A nanobody against an ANTAR domain-containing protein

The surface this nanobody covers on its target, an ANTAR domain-containing protein, is made of helices and a proline-rich loop, with nonpolar side chains lying among serines and arginines.

The target sequence is: MEQLRQALASRPVIDQARGILMATYGCTSDEAWHILREASQLSNTKLRTVAESVTASAAAEATPPPREVRTALSRALARHSAR

The starting nanobody is: EVKLVESGGGLVQPGGSLRLSCAASGFRIILAEMAWYRQTPGKQRDLVADIAVLGWITYGDSVKGRFTISRDNTKNTVYLQMNSLKPEDTAVYYCTASPPTPTYEGIRTESWGQGTQVTVSS

Numbering runs sequentially along each chain and follows no antibody scheme. Every structure and every effect on binding described here is computed, not measured.

At the start, the binder's CDR1 lays Ile30 and Leu31 against target Tyr25, and its Glu33 forms a salt bridge with target Arg70. From CDR2, Val53, Leu54 and Trp56 rest on the helices, with Trp56 also reaching the loop. CDR3 sets Pro100 and Pro102 against the target's last helix. Each round modifies the best design so far, the parent.

Round 1 makes Trp56Ser in CDR2, and the variant's predicted affinity sinks far below the parent's. The tryptophan spans target Ser53, Ser57, Ala62, Pro64, Pro65, Arg70 and Leu73, whereas with serine the binder has no reliable placement. A small hydroxyl side chain presumably cannot fill the space between helices and loop.

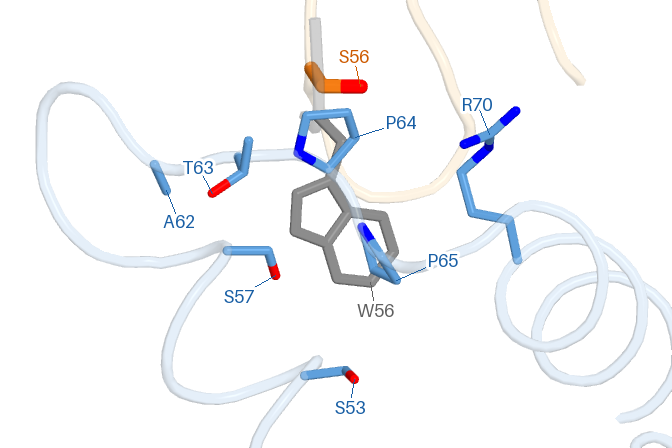
Trp56Ser, with the old side chain gray, the new one orange and target residues, including Ser57, Pro64 and Arg70, blue. Each close-up shows one of several predicted models, with close polar atoms joined by dashes; the text follows the consensus of the predictions, so the two can differ.

Round 2 tries Leu54Pro/Pro100Ala/Pro102Val, and with these present the binder's modelled hold stays about the same. Leu54 touches target Leu21, Tyr25 and Val54; the proline keeps Tyr25 and picks up Ser57. Both CDR3 positions lose their contacts. Meanwhile binder Ile30 reaches target Thr24, and Trp56 trades target Arg70 and Leu73 for Ala56 and a hydrogen bond to the Ser53 backbone. Gains may offset losses, and the parent stays.

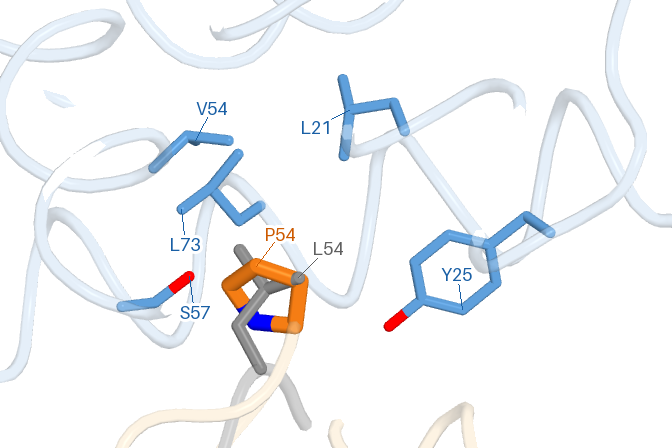
Leu54Pro beside target Leu21, Tyr25, Val54 and Ser57.

With Thr58Phe in round 3, predicted binding goes down. This CDR2 threonine only grazes target Pro64, and the variant cannot be placed with confidence. So light a contact explains little, though a phenyl ring may be too bulky beside the target's loop.

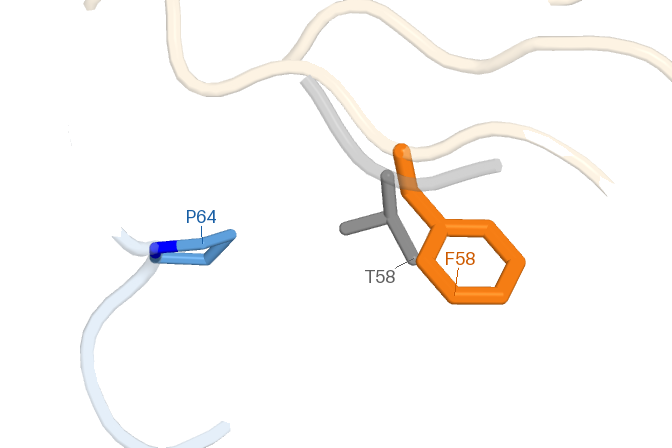
Thr58Phe beside target Pro64.

In round 4, the model suggests that Leu54His/Trp56Asn/Ile57Leu leaves affinity far lower than before. Two nonpolar CDR2 contact residues turn polar, while Ile57 has only a brush with target Pro64 to lose. No dependable complex emerges. Lost hydrophobic packing is a likely cause, but the replacements cannot be judged separately.

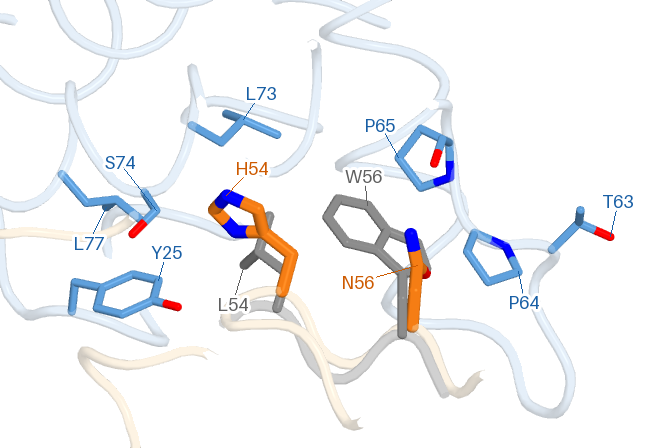
Trp56Asn and Leu54His laid onto the parent's pose, near target Tyr25, Pro64, Pro65 and Leu73.

Round 5 brings Pro100Phe in CDR3, which is predicted to make a better binder than the parent. The proline rests on target Ser74 and Ala78, yet the phenylalanine finds no consistent partner in this variant, so the contacts do not explain the gain. Removing proline's backbone constraint may let CDR3 settle differently. Pro100Phe is carried forward.

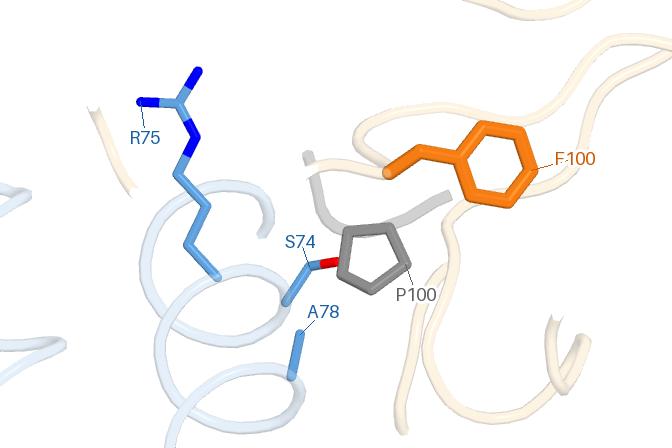
Pro100Phe near target Ser74, Arg75 and Ala78.

The Trp56Phe variant of round 6 has a predicted affinity below the parent's. Phenylalanine still meets target Ser57 and the loop from Ala62 to Pro65, but gives up Ser53, Arg70 and Leu73, and binder Leu54 slips off target Leu21. The smaller ring seems able to seat the binder without matching the indole's reach.

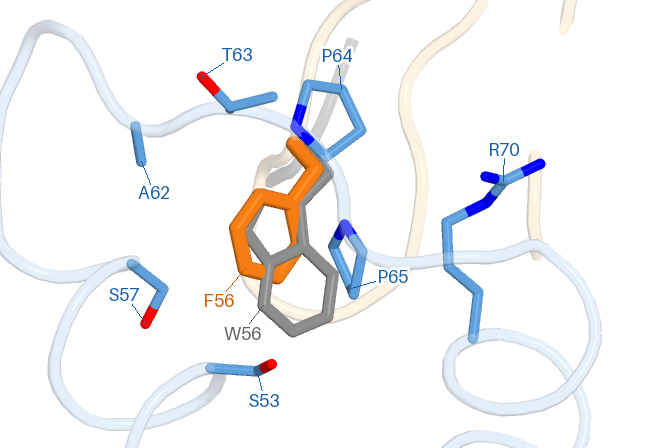
Trp56Phe among target Ser53, Ser57, Pro64, Pro65 and Arg70.

Round 7 combines Leu31Asn/Trp56Ile/Tyr104Asp, one replacement in each CDR, and the binder's hold is expected to loosen sharply. In the parent, Leu31 lies against target Tyr25 and Leu77 and makes a backbone hydrogen bond to Ser74, Trp56 bridges helices and loop, and Tyr104 skims target Arg79. The variant has no clear binding position. All three replacements remove nonpolar surface, and any could contribute.

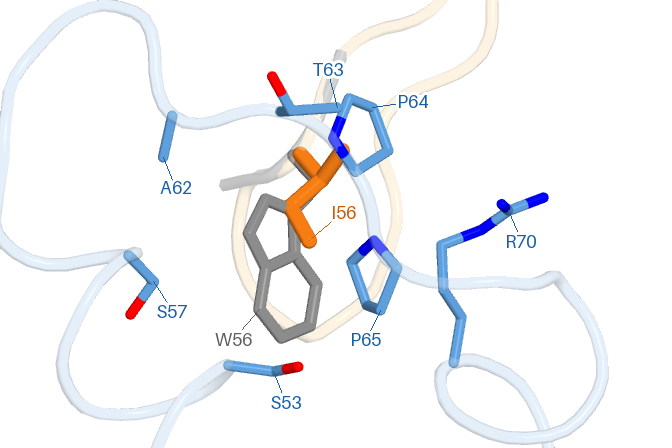
Trp56Ile laid onto the parent's pose, near target Ser57, Pro64 and Arg70.

With Trp56Thr in round 8, computed binding goes down steeply. The indole's broad packing gives way to an uncertain placement. Threonine, like serine, is probably too short and polar to cover the target's prolines.

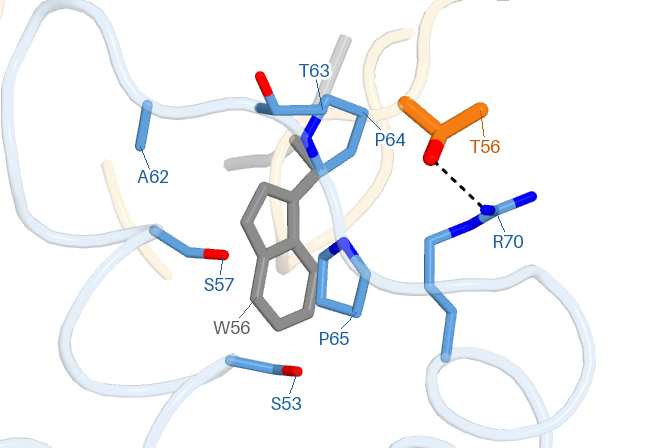
Trp56Thr near target Ser57, Pro64, Pro65 and Arg70.

For round 9, the model suggests that Leu54Ile leaves affinity much lower. The parent's leucine nestles against target Leu21, Tyr25 and Val54, with a backbone hydrogen bond to Tyr25; the isomer yields no trustworthy complex. Hydrophobicity hardly changes, so branching at the beta carbon may be the trouble. That would fit round 2, where proline, which lacks that branch, is tolerated alongside other replacements.

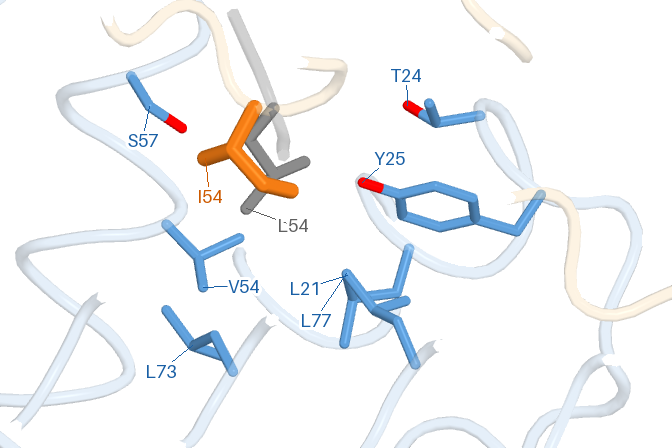
Leu54Ile among target Leu21, Tyr25, Val54 and Leu73.

Round 10 makes Ala52Gln in CDR2, predicted to give a far poorer binder. The alanine only just reaches target Arg70, and with glutamine the nanobody finds no settled position. A longer side chain may crowd this part of the interface.

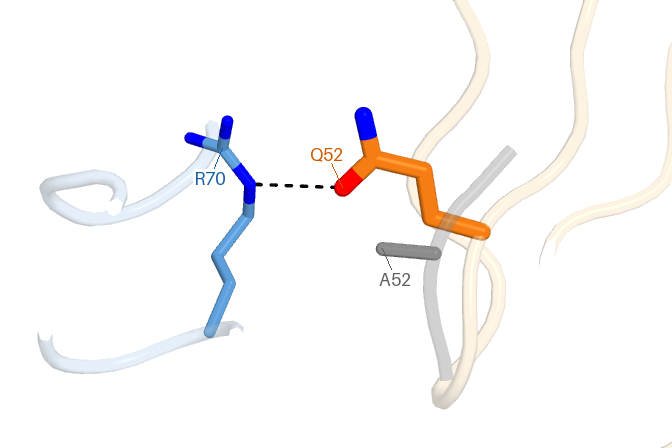
Ala52Gln beside target Arg70.

In round 11, the Ile30Trp variant's predicted affinity falls below the parent's. Old and new side chains both lean on target Tyr25 from CDR1, so the larger ring gains no partner. The contacts leave the decline itself unexplained.

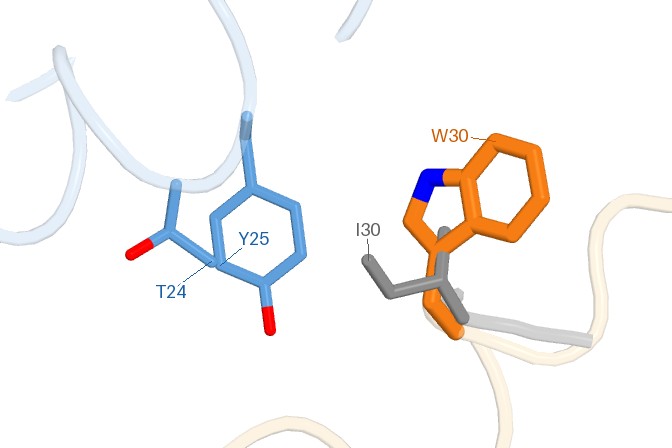
Ile30Trp beside target Thr24 and Tyr25.

Given Ile30Phe/Ala52Asp/Leu54Trp in round 12, the binder's modelled hold loosens greatly. In the parent, Ile30 and Leu54 share target Tyr25, and Ala52 sits near target Arg70. Aspartate could in principle pair with that arginine, but no convincing complex forms. All three side chains grow, so crowding is plausible, with no single replacement identifiable as the cause.

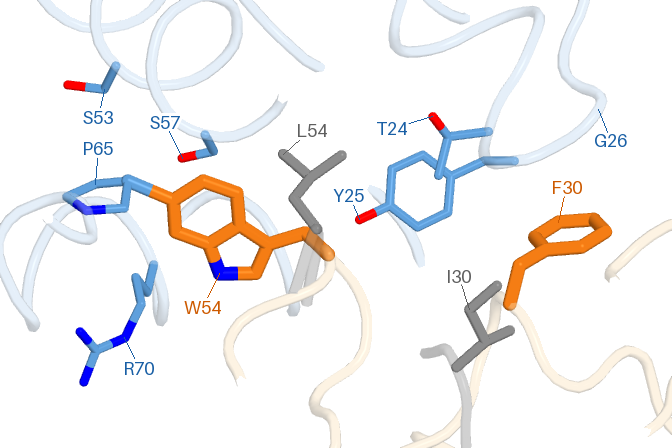
Leu54Trp and Ile30Phe with target Thr24, Tyr25, Ser57 and Arg70.

With Trp56Val in round 13, predicted binding drops a long way. The tryptophan's contacts across helices and loop give way to an ill-defined pose. Valine is nonpolar, which suggests that hydrophobicity without a broad, flat ring is insufficient here.

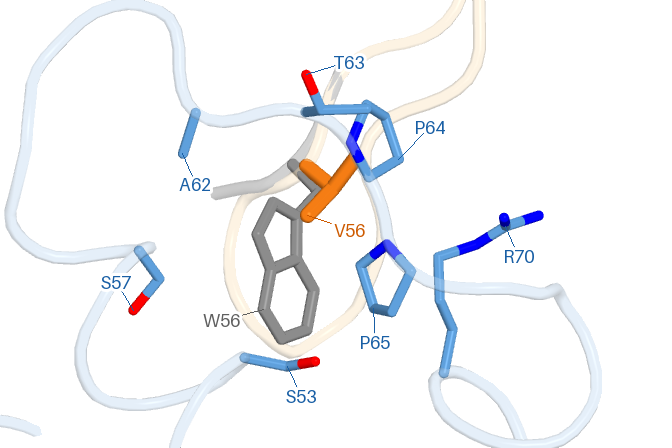
Trp56Val laid onto the parent's pose, near target Ser53, Ser57, Pro64 and Pro65.

In round 14, the model suggests that Pro102Trp leaves affinity lower than before. This CDR3 proline now only brushes target Arg79, and the tryptophan makes no lasting contact. The contacts say little about why, though the large ring apparently finds nowhere to lodge on the target.

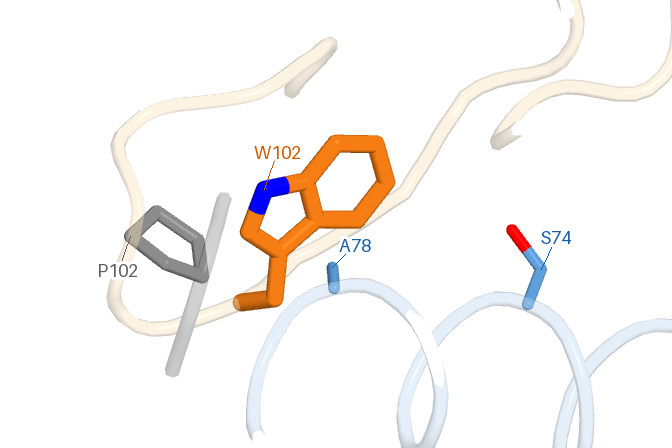
Pro102Trp near target Ser74 and Ala78.

Round 15 makes Gly55Ser, predicted to leave the nanobody a far better binder. Neither residue steadily touches the target, and the only contact changes are losses: binder Leu31's backbone hydrogen bond to target Ser74, and Trp56's contact with target Ala62. These do not account for the gain. Position 55 lies between Leu54 and Trp56, so replacing flexible glycine may steady the part of CDR2 that presents them. Gly55Ser joins Pro100Phe in the parent.

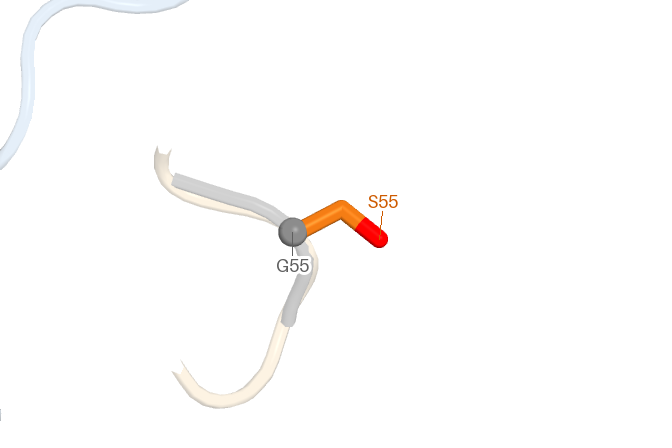
Gly55Ser, with no target residue close enough to be drawn.

The Pro99Thr variant of round 16 stays about level with the parent in predicted affinity. Neither side chain engages the target from this CDR3 position. Binder Tyr104 gains a backbone hydrogen bond to target Arg75 without evident benefit, and the replacement is not kept.

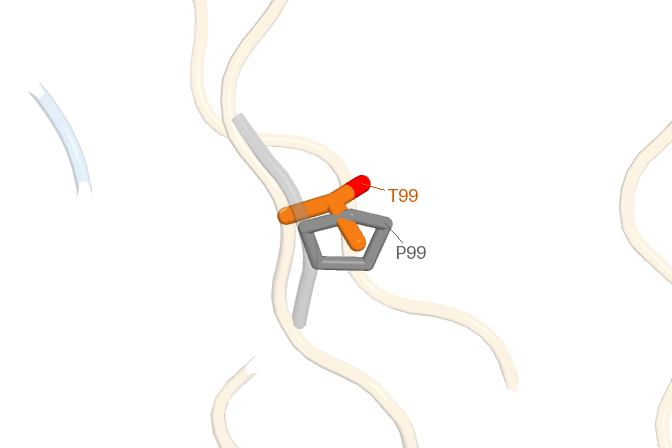
Pro99Thr, with no target residue near enough to show.

Round 17 puts Trp56Ser into the current parent, and the hold is predicted to loosen drastically. Here the tryptophan touches target Ser53, Val54, Ser57, Pro64, Pro65, Arg70 and Leu73, and without it the placement is again unreliable. Ser55 and Phe100 evidently cannot compensate for the missing indole.

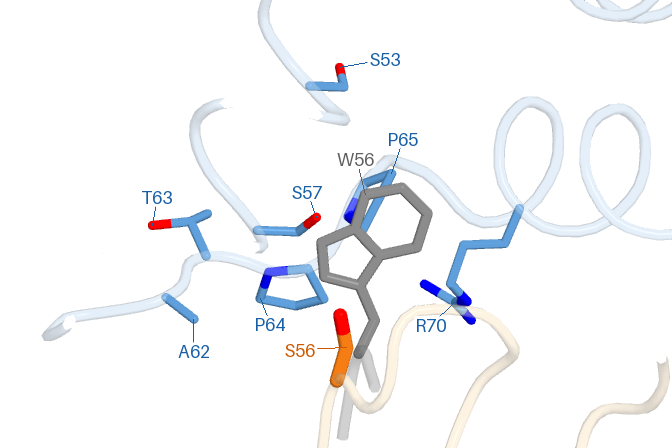
Trp56Ser among target Ser53, Ser57, Pro64, Pro65 and Arg70.

With Ser98Glu/Pro99Thr/Tyr104Pro in round 18, all in CDR3, predicted binding goes up. Where Ser98 has no regular partner, glutamate forms a salt bridge with target Arg67. Pro104 keeps the tyrosine's contact with target Arg79 and adds a backbone hydrogen bond to Arg75, while Thr99 makes no steady contact. Binder Glu33 recovers its starting salt bridge with target Arg70, and Val53 loses touch with target Leu73. An acid plausibly suits this arginine-rich helix, but only Pro99Thr has been tried alone, so the gain belongs to the set. All three are kept.

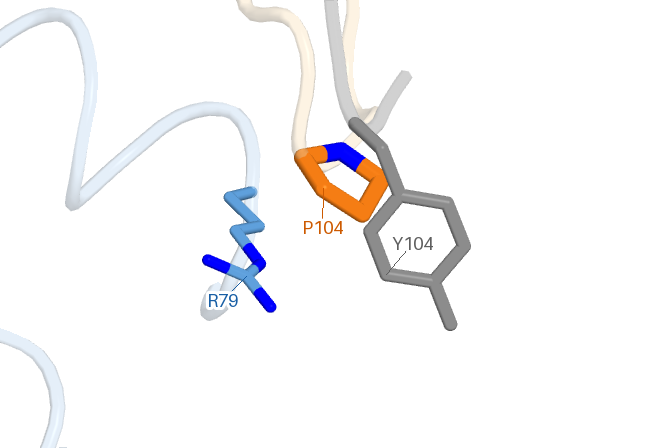
Tyr104Pro beside target Arg79.

The best design overall carries Gly55Ser/Ser98Glu/Pro99Thr/Pro100Phe/Tyr104Pro. It is predicted to bind far better than the start, and its interface is modelled with confidence.

Its sequence is: EVKLVESGGGLVQPGGSLRLSCAASGFRIILAEMAWYRQTPGKQRDLVADIAVLSWITYGDSVKGRFTISRDNTKNTVYLQMNSLKPEDTAVYYCTAETFTPTPEGIRTESWGQGTQVTVSS

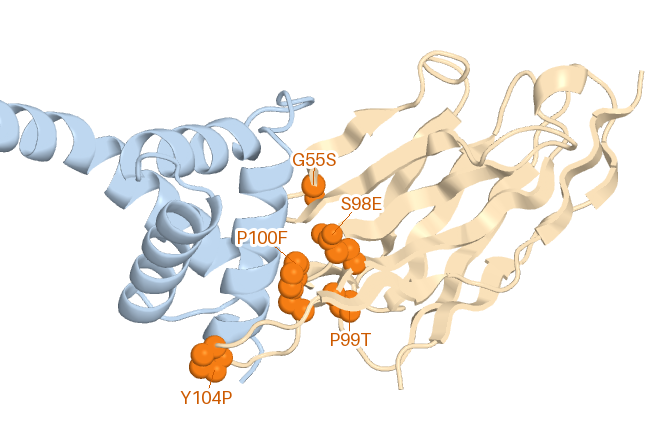
The whole final complex, with the target pale blue, the binder pale orange and side chains that differ from the start as orange spheres.

Against this target, the predictions favor an interface built on CDR2. Binder position 56 needs tryptophan, spread between the helices and the proline-rich loop; phenylalanine is a partial substitute, and serine, threonine and valine fare far worse. Leucine suits position 54, against target Leu21, Tyr25 and Val54, and serine is strongly preferred to glycine at 55, perhaps for loop shape. Around these, the binder's aliphatic Ile30, Leu31 and Val53 cover target Tyr25, Ser74 and Leu77.

Along the arginine-rich helix, the favored design pairs binder Glu33 with target Arg70 and Glu98 with Arg67. Its Phe100 ends up against target Thr71, Ser74 and Arg75, and its Pro104 and Glu105 make backbone hydrogen bonds to Arg75. Binder Arg108 remains near target Arg67, a possible repulsion that no round tests. The predictions advise against shrinking Trp56, putting isoleucine at 54, or adding bulk of the kinds tried at binder positions 30, 52, 58 and 102.